User: My target is a response regulator transcription factor from Bacillaceae, possibly just one domain: MNSCLSLSRKGEKVENASELHLTERESMILGLLAEGYDNKKIGSYLFLSEHTVRDYVSSLMTKLKAKNRTQVVASAFRLGLLN

My starting minibinder is: QSLPEALQNLLLAAQAGLQSATGSPRESLEERGERRRGYRAVLRAWIRYRETGDVRGFLRALRRIREDAILARVMARRRERFDEKYEEAERAAR

Predicted structure:
């Protein structure tokens, strides 16, 4: 139930990325977010509706405790989910 | 099995083998680095294909992933499906 966690903002250490489970589709969308594409373009690349992409972006924001999509990408780089 | 479908299936198989959700907890630093670089290479090749229509460029990029010995280890049990989808895409592209 608890999303938290993951990132474990206990204020000091980055938690193990394996505890922060991203589905395969979430990981692909995260990569496209990092390239700067909007939801419509991501959907075009992955054959998903824009609404479906928005749902994935919301899920990523929750899992990474990010307040917006820019913070999603920044957090993902800090956690080693992207490089 | 149309060509666009075969290429999308190849993309998804490569993604499944290389993304962080499939990484081993005992993965070496070298393997982790190569997996992440390979994942980005696949994504960039897909973007370029979607922007330009260059099917052969996409297949060349994925062939390099297929031929990389470190990535073969990283993909582990998913390598067989990736190879299968690569062969299907090559056949569809002729």
């Amino acid at each position: 139930m608890n999303s938290c966690l993951s990132l474990s903002r206990k204020g000091e250490k980055v938690e193990n990325a394996s505890e922060l489970h991203l589905t395969e589709r979430e990981s692909m969308i995260l990569g496209l977010l990092a390239e700067g594409y909007d939801n419509k373009k991501i959907g075009s690349y992955l054959f998903l509706s824009e609404h479906t992409v928005r749902d994935y972006v919301s899920s990523l924001m929750t899992k990474l405790k990010a307040k917006n999509r820019t913070q999603v990408v920044a957090s993902a780089f800090r956690l080693g989910l992207l490089n | 099995q149309s060509l666009p479908e075969a290429l999308q299936n190849l993309l998804l198989a490569a993604q499944a083998g290389l993304q962080s959700a499939t990484g081993s907890p005992r993965e070496s630093l070298e393997e982790r680095g190569e997996r992440r670089r390979g994942y980005r290479a696949v994504l960039r090749a897909w973007i370029r294909y979607r922007e330009t229509g260059d099917v052969r460029g996409f297949l060349r990029a994925l062939r390099r992933i297929r031929e990389d010995a470190i990535l073969a280890r990283v993909m582990a049990r998913r390598r067989e499906r990736f190879d299968e989808k690569y062969e299907e895409a090559e056949r569809a592209a002729r």

How does it sit?

Model: It has no reliably predicted placement. Every structure and binding outcome here is computed, with nothing measured. Each mutant is compared with the template, the best design so far. Swapped residues are the binder's, and those they touch are the target's.

User: With no starting contacts to go on, describe the binding consequence of Q15S+L43V.

Model: Predicted improvement, making this the template. Ser15 on helix 1 grazes target Met28, and Val43 on helix 2 rests against it. Smaller side chains may relieve crowding, though neither swap is isolated.

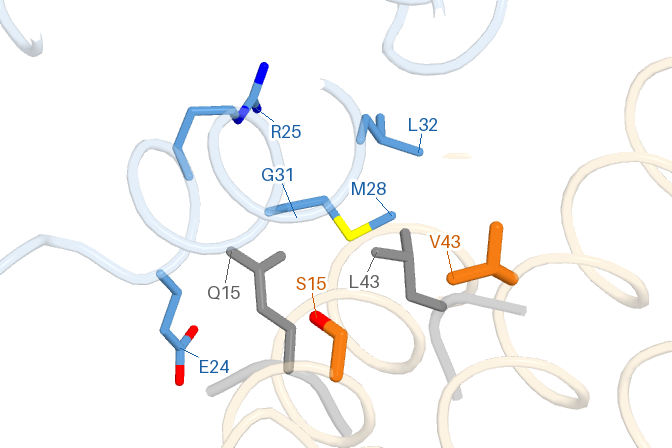
Q15S+L43V near target Met28, Gly31 and Leu32, with old side chains gray, new ones orange and target residues blue. The close-ups each come from a single predicted structure, whose polar contacts are dashed; the discussion ignores those that don't recur across predictions.

User: Thr22 brushes target Gly80, while Arg50 hydrogen-bonds to the Ser44 and Tyr45 backbones. What happens to binding in T22A+R50V?

Model: It likely goes down, and the placement becomes uncertain. Valine cannot replace arginine's side-chain hydrogen bonds, which may contribute.

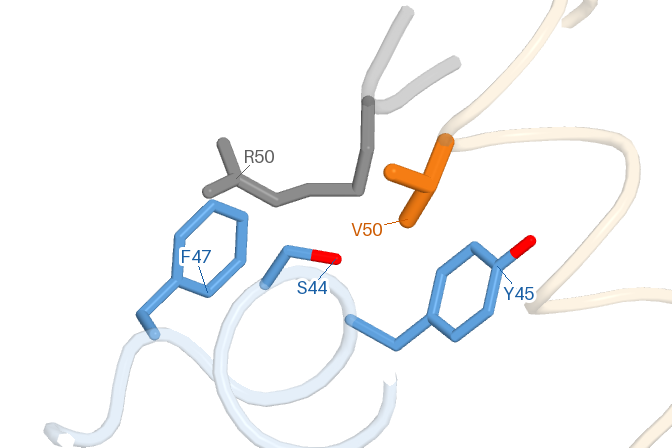
R50V beside target Ser44, Tyr45 and Phe47.

User: Tyr39 lies against target Gly31, and Trp46 hydrogen-bonds to the Tyr45 backbone. What if we go with Y39N+W46E?

Model: Predicted binding gets much weaker, with no dependable pose. Trading two aromatic rings for smaller polar groups probably removes too much packing surface.

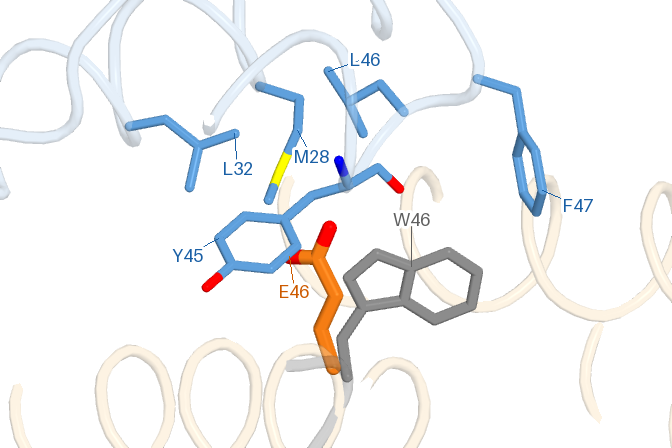
W46E overlaid on the earlier pose, near target Met28, Tyr45 and Phe47.

User: Leu12 contacts target Glu24 and Met28, and Tyr39 covers Gly31. Report the expected outcome of L12K+Y39L.

Model: Likely severely impaired, without a settled placement. Lysine may bring charge against the greasy Met28, while leucine lacks a flat face to lay over glycine.

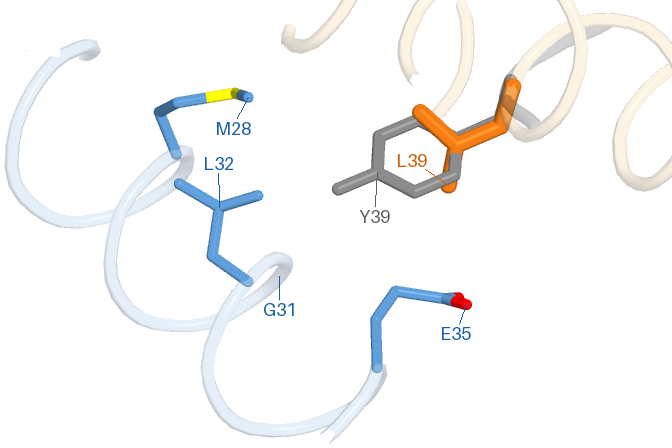
Y39L overlaid on the earlier pose, near target Met28 and Gly31.

User: Ser20 has no steady contact, and Trp46 bonds to target Tyr45. Tell me what S20I+W46T does to affinity.

Model: Lowers it, in the prediction, and leaves the pose unresolved. Threonine is probably too short to stand in for tryptophan.

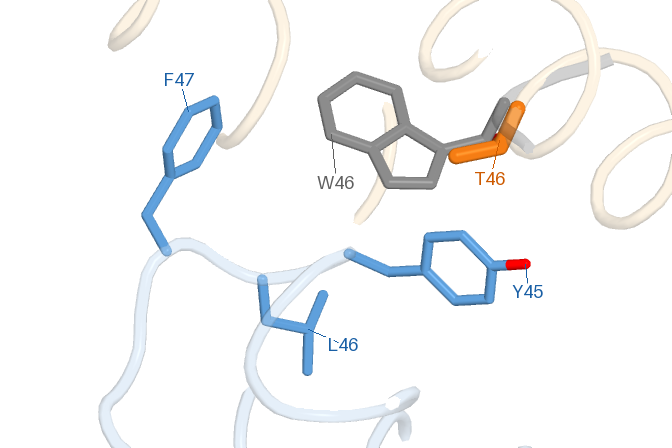
W46T overlaid on the earlier pose, near target Tyr45, Leu46 and Phe47.

User: Tyr39 meets target Gly31, and Arg50 lies along Tyr45 and Phe47. Does Y39T+R50D tend to improve or spoil binding?

Model: It is predicted to spoil it badly, and no clear pose emerges. Threonine lacks the ring and aspartate cannot donate hydrogen bonds to backbone carbonyls, so both sites may suffer.

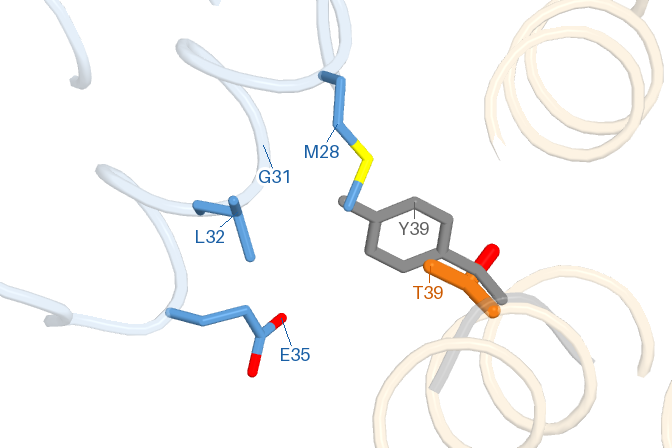
Y39T overlaid on the earlier pose, near target Gly31 and Leu32.

User: Gln19 skims target Ser27, Leu81 and Leu82, and binder Glu27 skims Asn83. Sum up Q19E+E27K.

Model: Predicted decline, with an uncertain placement. Such faint original contacts don't explain the loss.

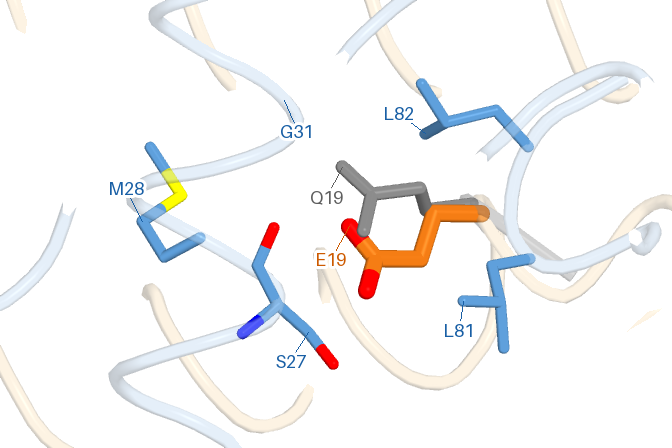
Q19E overlaid on the earlier pose, near target Ser27, Leu81 and Leu82.

User: Arg40 just reaches target Glu35, and Arg81 forms a salt bridge with Glu24. Where does binding go in R40W+R81N?

Model: It likely goes down. Trp40 covers target Gly31, Ala34, Glu35 and Leu82, but Asn81 only grazes Glu24. The added packing may not repay the lost charge pair.

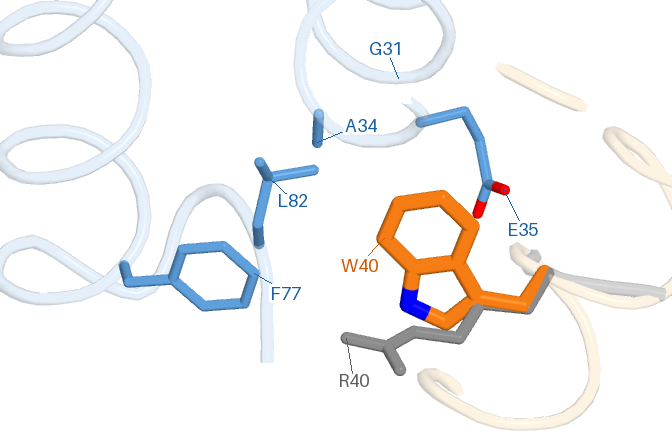
R40W near target Gly31, Ala34, Glu35 and Leu82, with the old binder overlaid on the new pose.

User: Arg36 bonds to the target backbone at Asn83, and Arg50 at Ser44 and Tyr45. What if we choose R36Y+R50D?

Model: Modelled binding gets weaker. The binder sits differently, with Tyr36 against target Glu35 and Asp50 brushing Lys13 and Arg78. The lost hydrogen bonds may have helped hold the earlier orientation.

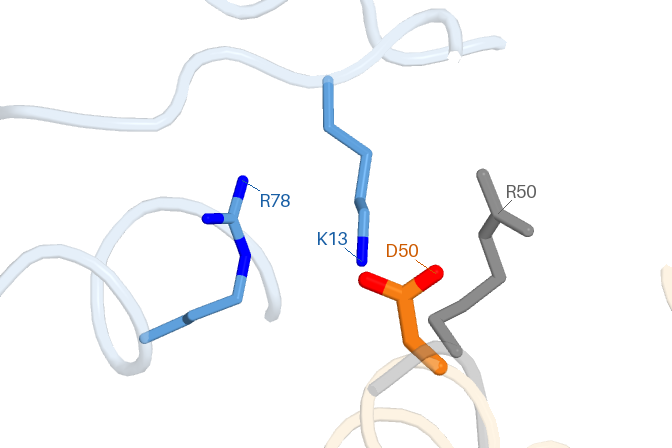
R50D near target Lys13 and Arg78, with the old binder overlaid on the new pose.

User: Val43 rests on target Met28, and Trp46 bonds to Tyr45. What is expected of V43L+W46A?

Model: Likely far weaker binding than the template's, with no trustworthy pose. Alanine offers neither tryptophan's bulk nor its hydrogen bond, a plausible cause given the earlier losses involving that position.

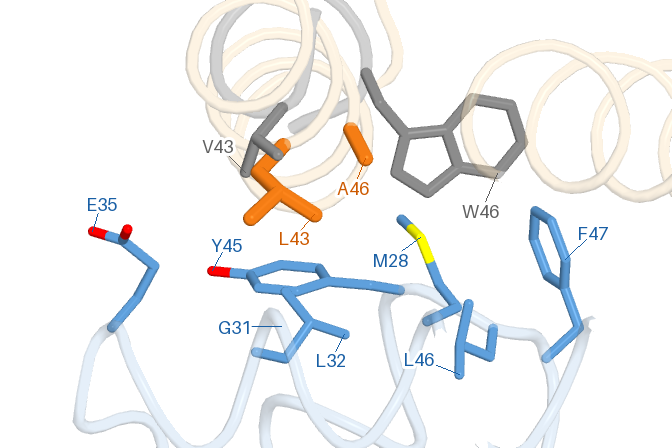
V43L+W46A near target Met28, Gly31, Tyr45 and Phe47.

User: Leu11 leans on target Met28, and Arg35 grazes Asn83. What does L11F+R35V do to affinity?

Model: Lowers the computed affinity, leaving the placement unclear. Phenylalanine may be too bulky beside Met28, though the other swap could also matter.

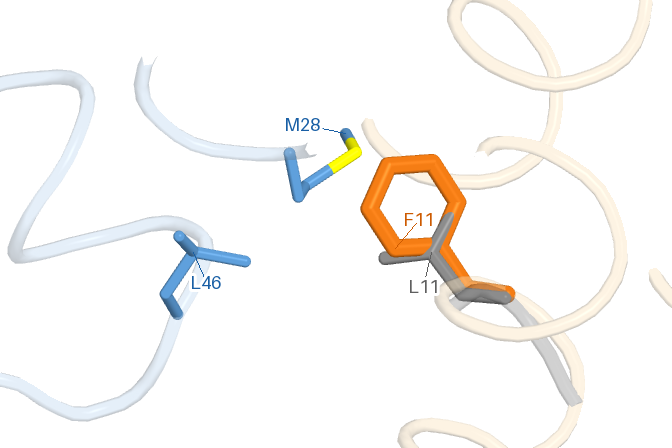
L11F overlaid on the earlier pose, near target Met28 and Leu46.

User: Arg36 touches target Asn83 and bonds to its backbone, while Val43 meets Met28. Does R36L+V43L help or hurt?

Model: It is predicted to help greatly, and becomes the template. The pose shifts: Leu36 nestles against target Leu81, Leu82 and Asn83, and the restored Leu43 spans Met28 and Gly31. Binder Tyr39 and Arg40 gain hydrogen bonds, while Gln8 loses one and Arg81 loses its salt bridge. Better hydrophobic packing probably outweighs those losses, with the credit belonging to the pair.

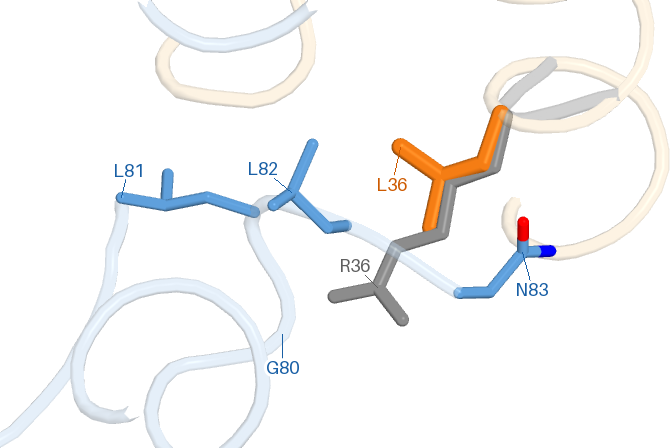
R36L near target Leu81, Leu82 and Asn83, with the old binder overlaid on the new pose.

User: Ser15 now sits against target Met28, and Trp46 bonds to Tyr45 and contacts Phe47. Your verdict on S15M+W46F?

Model: Steep predicted decline. Met15 still meets Met28, but Phe46 only skims target Tyr45 and Leu46. Phenylalanine lacks tryptophan's ring NH, so aromatic character alone may be insufficient, and methionine could also crowd its site.

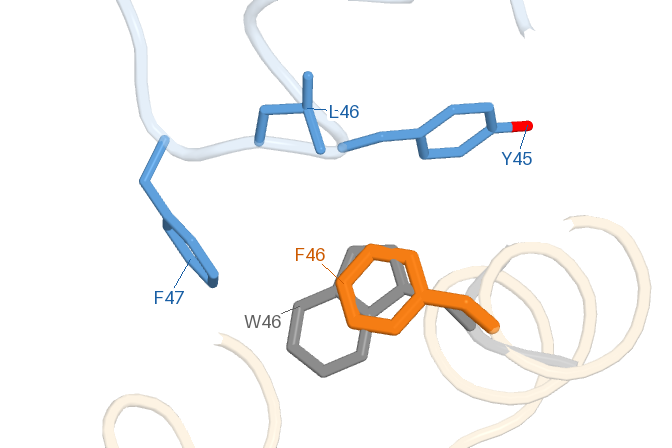
W46F beside target Tyr45, Leu46 and Phe47.

User: Leu36 covers target Leu81, Leu82 and Asn83, and Arg37 brushes Asn83. What happens to binding in L36S+R37S?

Model: It likely drops sharply. Ser36 keeps only Asn83, Ser37 has no stable partner, and binder Arg40 loses its bond to Asn83. Serine seems too small and polar for the target's two leucines.

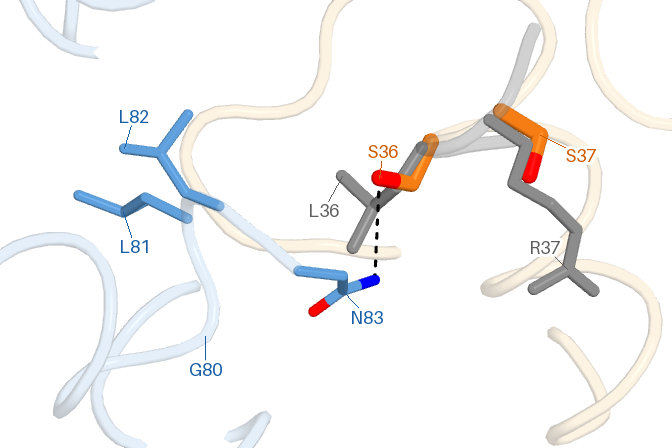
L36S+R37S beside target Leu81, Leu82 and Asn83.

User: Gln8 and Trp46 both lean on target Phe47. What if we go with Q8H+W46R?

Model: Predicted binding gets much weaker, and the pose becomes unreliable. Arginine can donate hydrogen bonds, but probably cannot reproduce tryptophan's broad nonpolar surface.

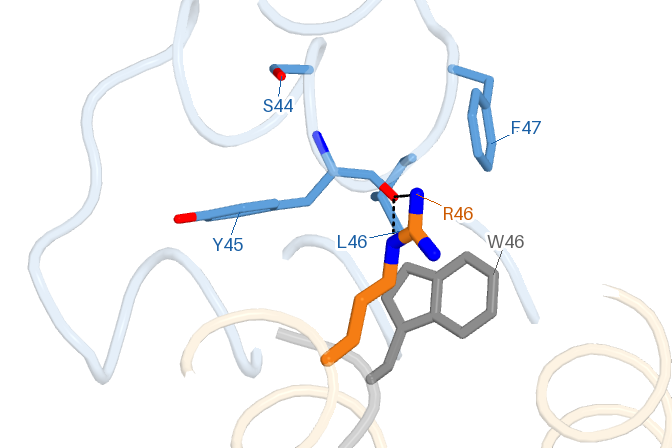
W46R near target Tyr45, Leu46 and Phe47.

User: Ala16 contacts target Glu24, and Leu43 spans Met28 and Gly31. Report the expected outcome of A16T+L43H.

Model: Likely greatly impaired. Thr16 keeps Glu24, while His43 contacts Gly31 and Leu32 but leaves Met28. Despite gains elsewhere, including a salt bridge from binder Arg40 to Glu35, Ser15 loses Met28 and Trp46 loses Phe47. A polar ring may suit this greasy patch poorly.

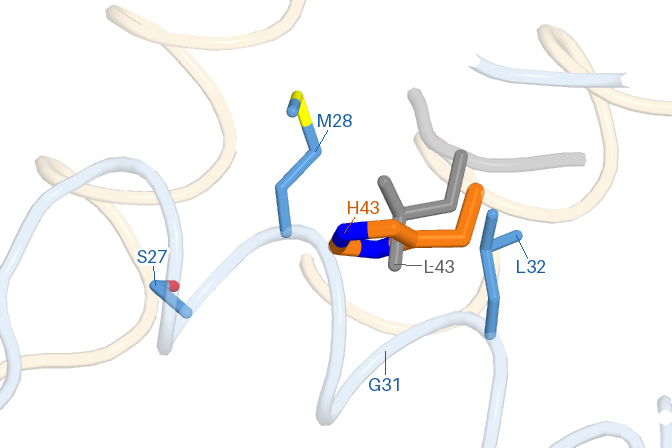
L43H near target Met28, Gly31 and Leu32.

User: Leu11 rests on target Met28, and Ala16 on Glu24. Tell me what L11A+A16G does to affinity.

Model: Raises the predicted affinity, so this becomes the template. Ala11 retains Met28, and Gly16 brushes Glu24 and Ser27. Binder Gln8 regains its bond to the target's Leu46 backbone, Leu12 reaches Arg25 and Gln19 reaches Leu81, although Tyr39 loses its bond to Met28. Trimming side chains may let helix 1 settle closer.

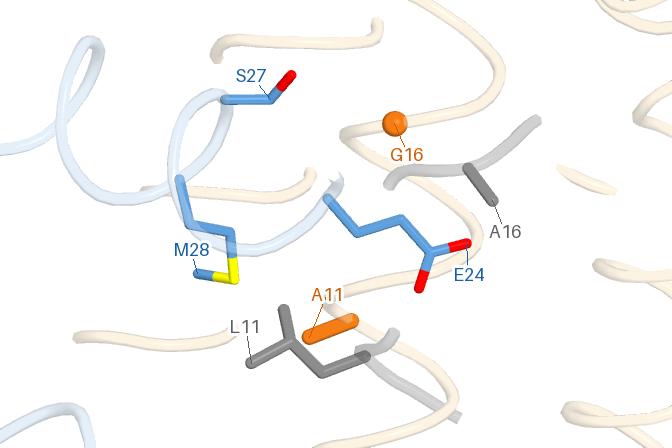
L11A+A16G beside target Glu24, Ser27 and Met28.

User: Gln19 touches target Ser27 and bonds to the Leu81 backbone, while Leu36 covers Leu82 and Asn83. Does Q19S+L36S improve or spoil binding?

Model: It is expected to spoil it. Ser19 only grazes Ser27, and Ser36 keeps just Asn83. Binder Ser20 picks up Leu81 and Asn83, apparently too little to offset the shortened side chains.

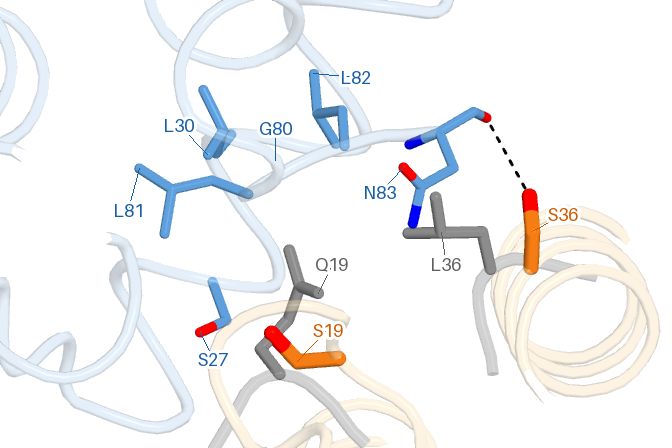
Q19S+L36S near target Ser27, Leu81, Leu82 and Asn83.

User: Arg40 hydrogen-bonds to target Asn83, and Glu51 to Tyr45. Briefly, what is the consequence of R40P+E51Q?

Model: Predicted decline. Gln51 preserves its bond, but Pro40 hardly reaches Asn83, and binder Arg44 loses its salt bridge with Glu35. Proline may also distort helix 2.

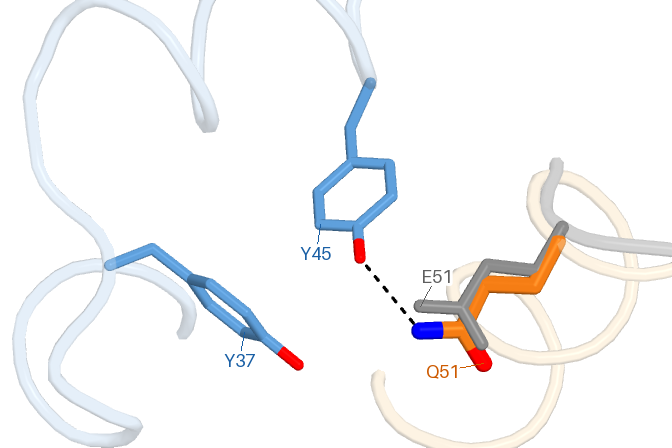
E51Q beside target Tyr37 and Tyr45.

User: Which design ranks best overall?

Model: The one carrying L11A+Q15S+A16G+R36L, with leucine back at position 43. It has a confidently modelled interface and is predicted to bind far better than the start: QSLPEALQNLALAASGGLQSATGSPRESLEERGERLRGYRAVLRAWIRYRETGDVRGFLRALRRIREDAILARVMARRRERFDEKYEEAERAAR

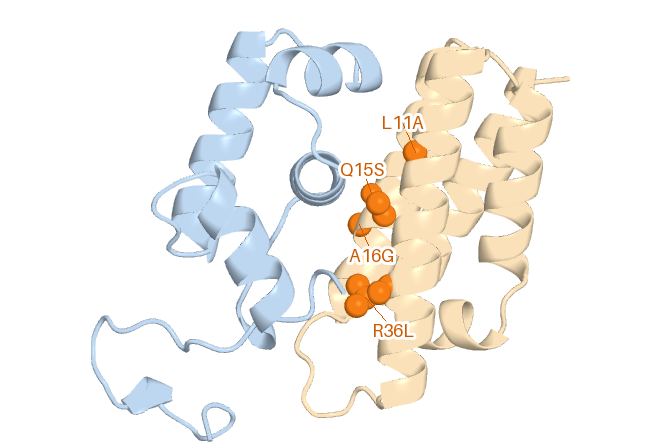
The final complex, with the target pale blue, the binder pale orange and side chains differing from the start as orange spheres.

User: What does this target want from a binder?

Model: Since the swaps come in pairs, individual preferences are inferences. On binder helix 2, the predictions favor leucine at 36 against target Leu82, tyrosine at 39 over Gly31, and an aliphatic residue at 43 on Met28. They also favor Trp46 and Arg50, which combine hydrogen bonds to the target's Tyr45 backbone with packing against Phe47.

On helix 1, they favor small residues at 11, 15 and 16, with Leu12 against target Met28 and Gln19 long enough to reach Leu81. Binder Arg44 and Arg81 supply positive charge for target Glu35 and Glu24, and Arg40 bonds to Asn83.

The predictions argue against bulk at the small positions, polar residues at 36 or 43, proline within helix 2, and replacing binder Tyr39, Trp46 or Arg50.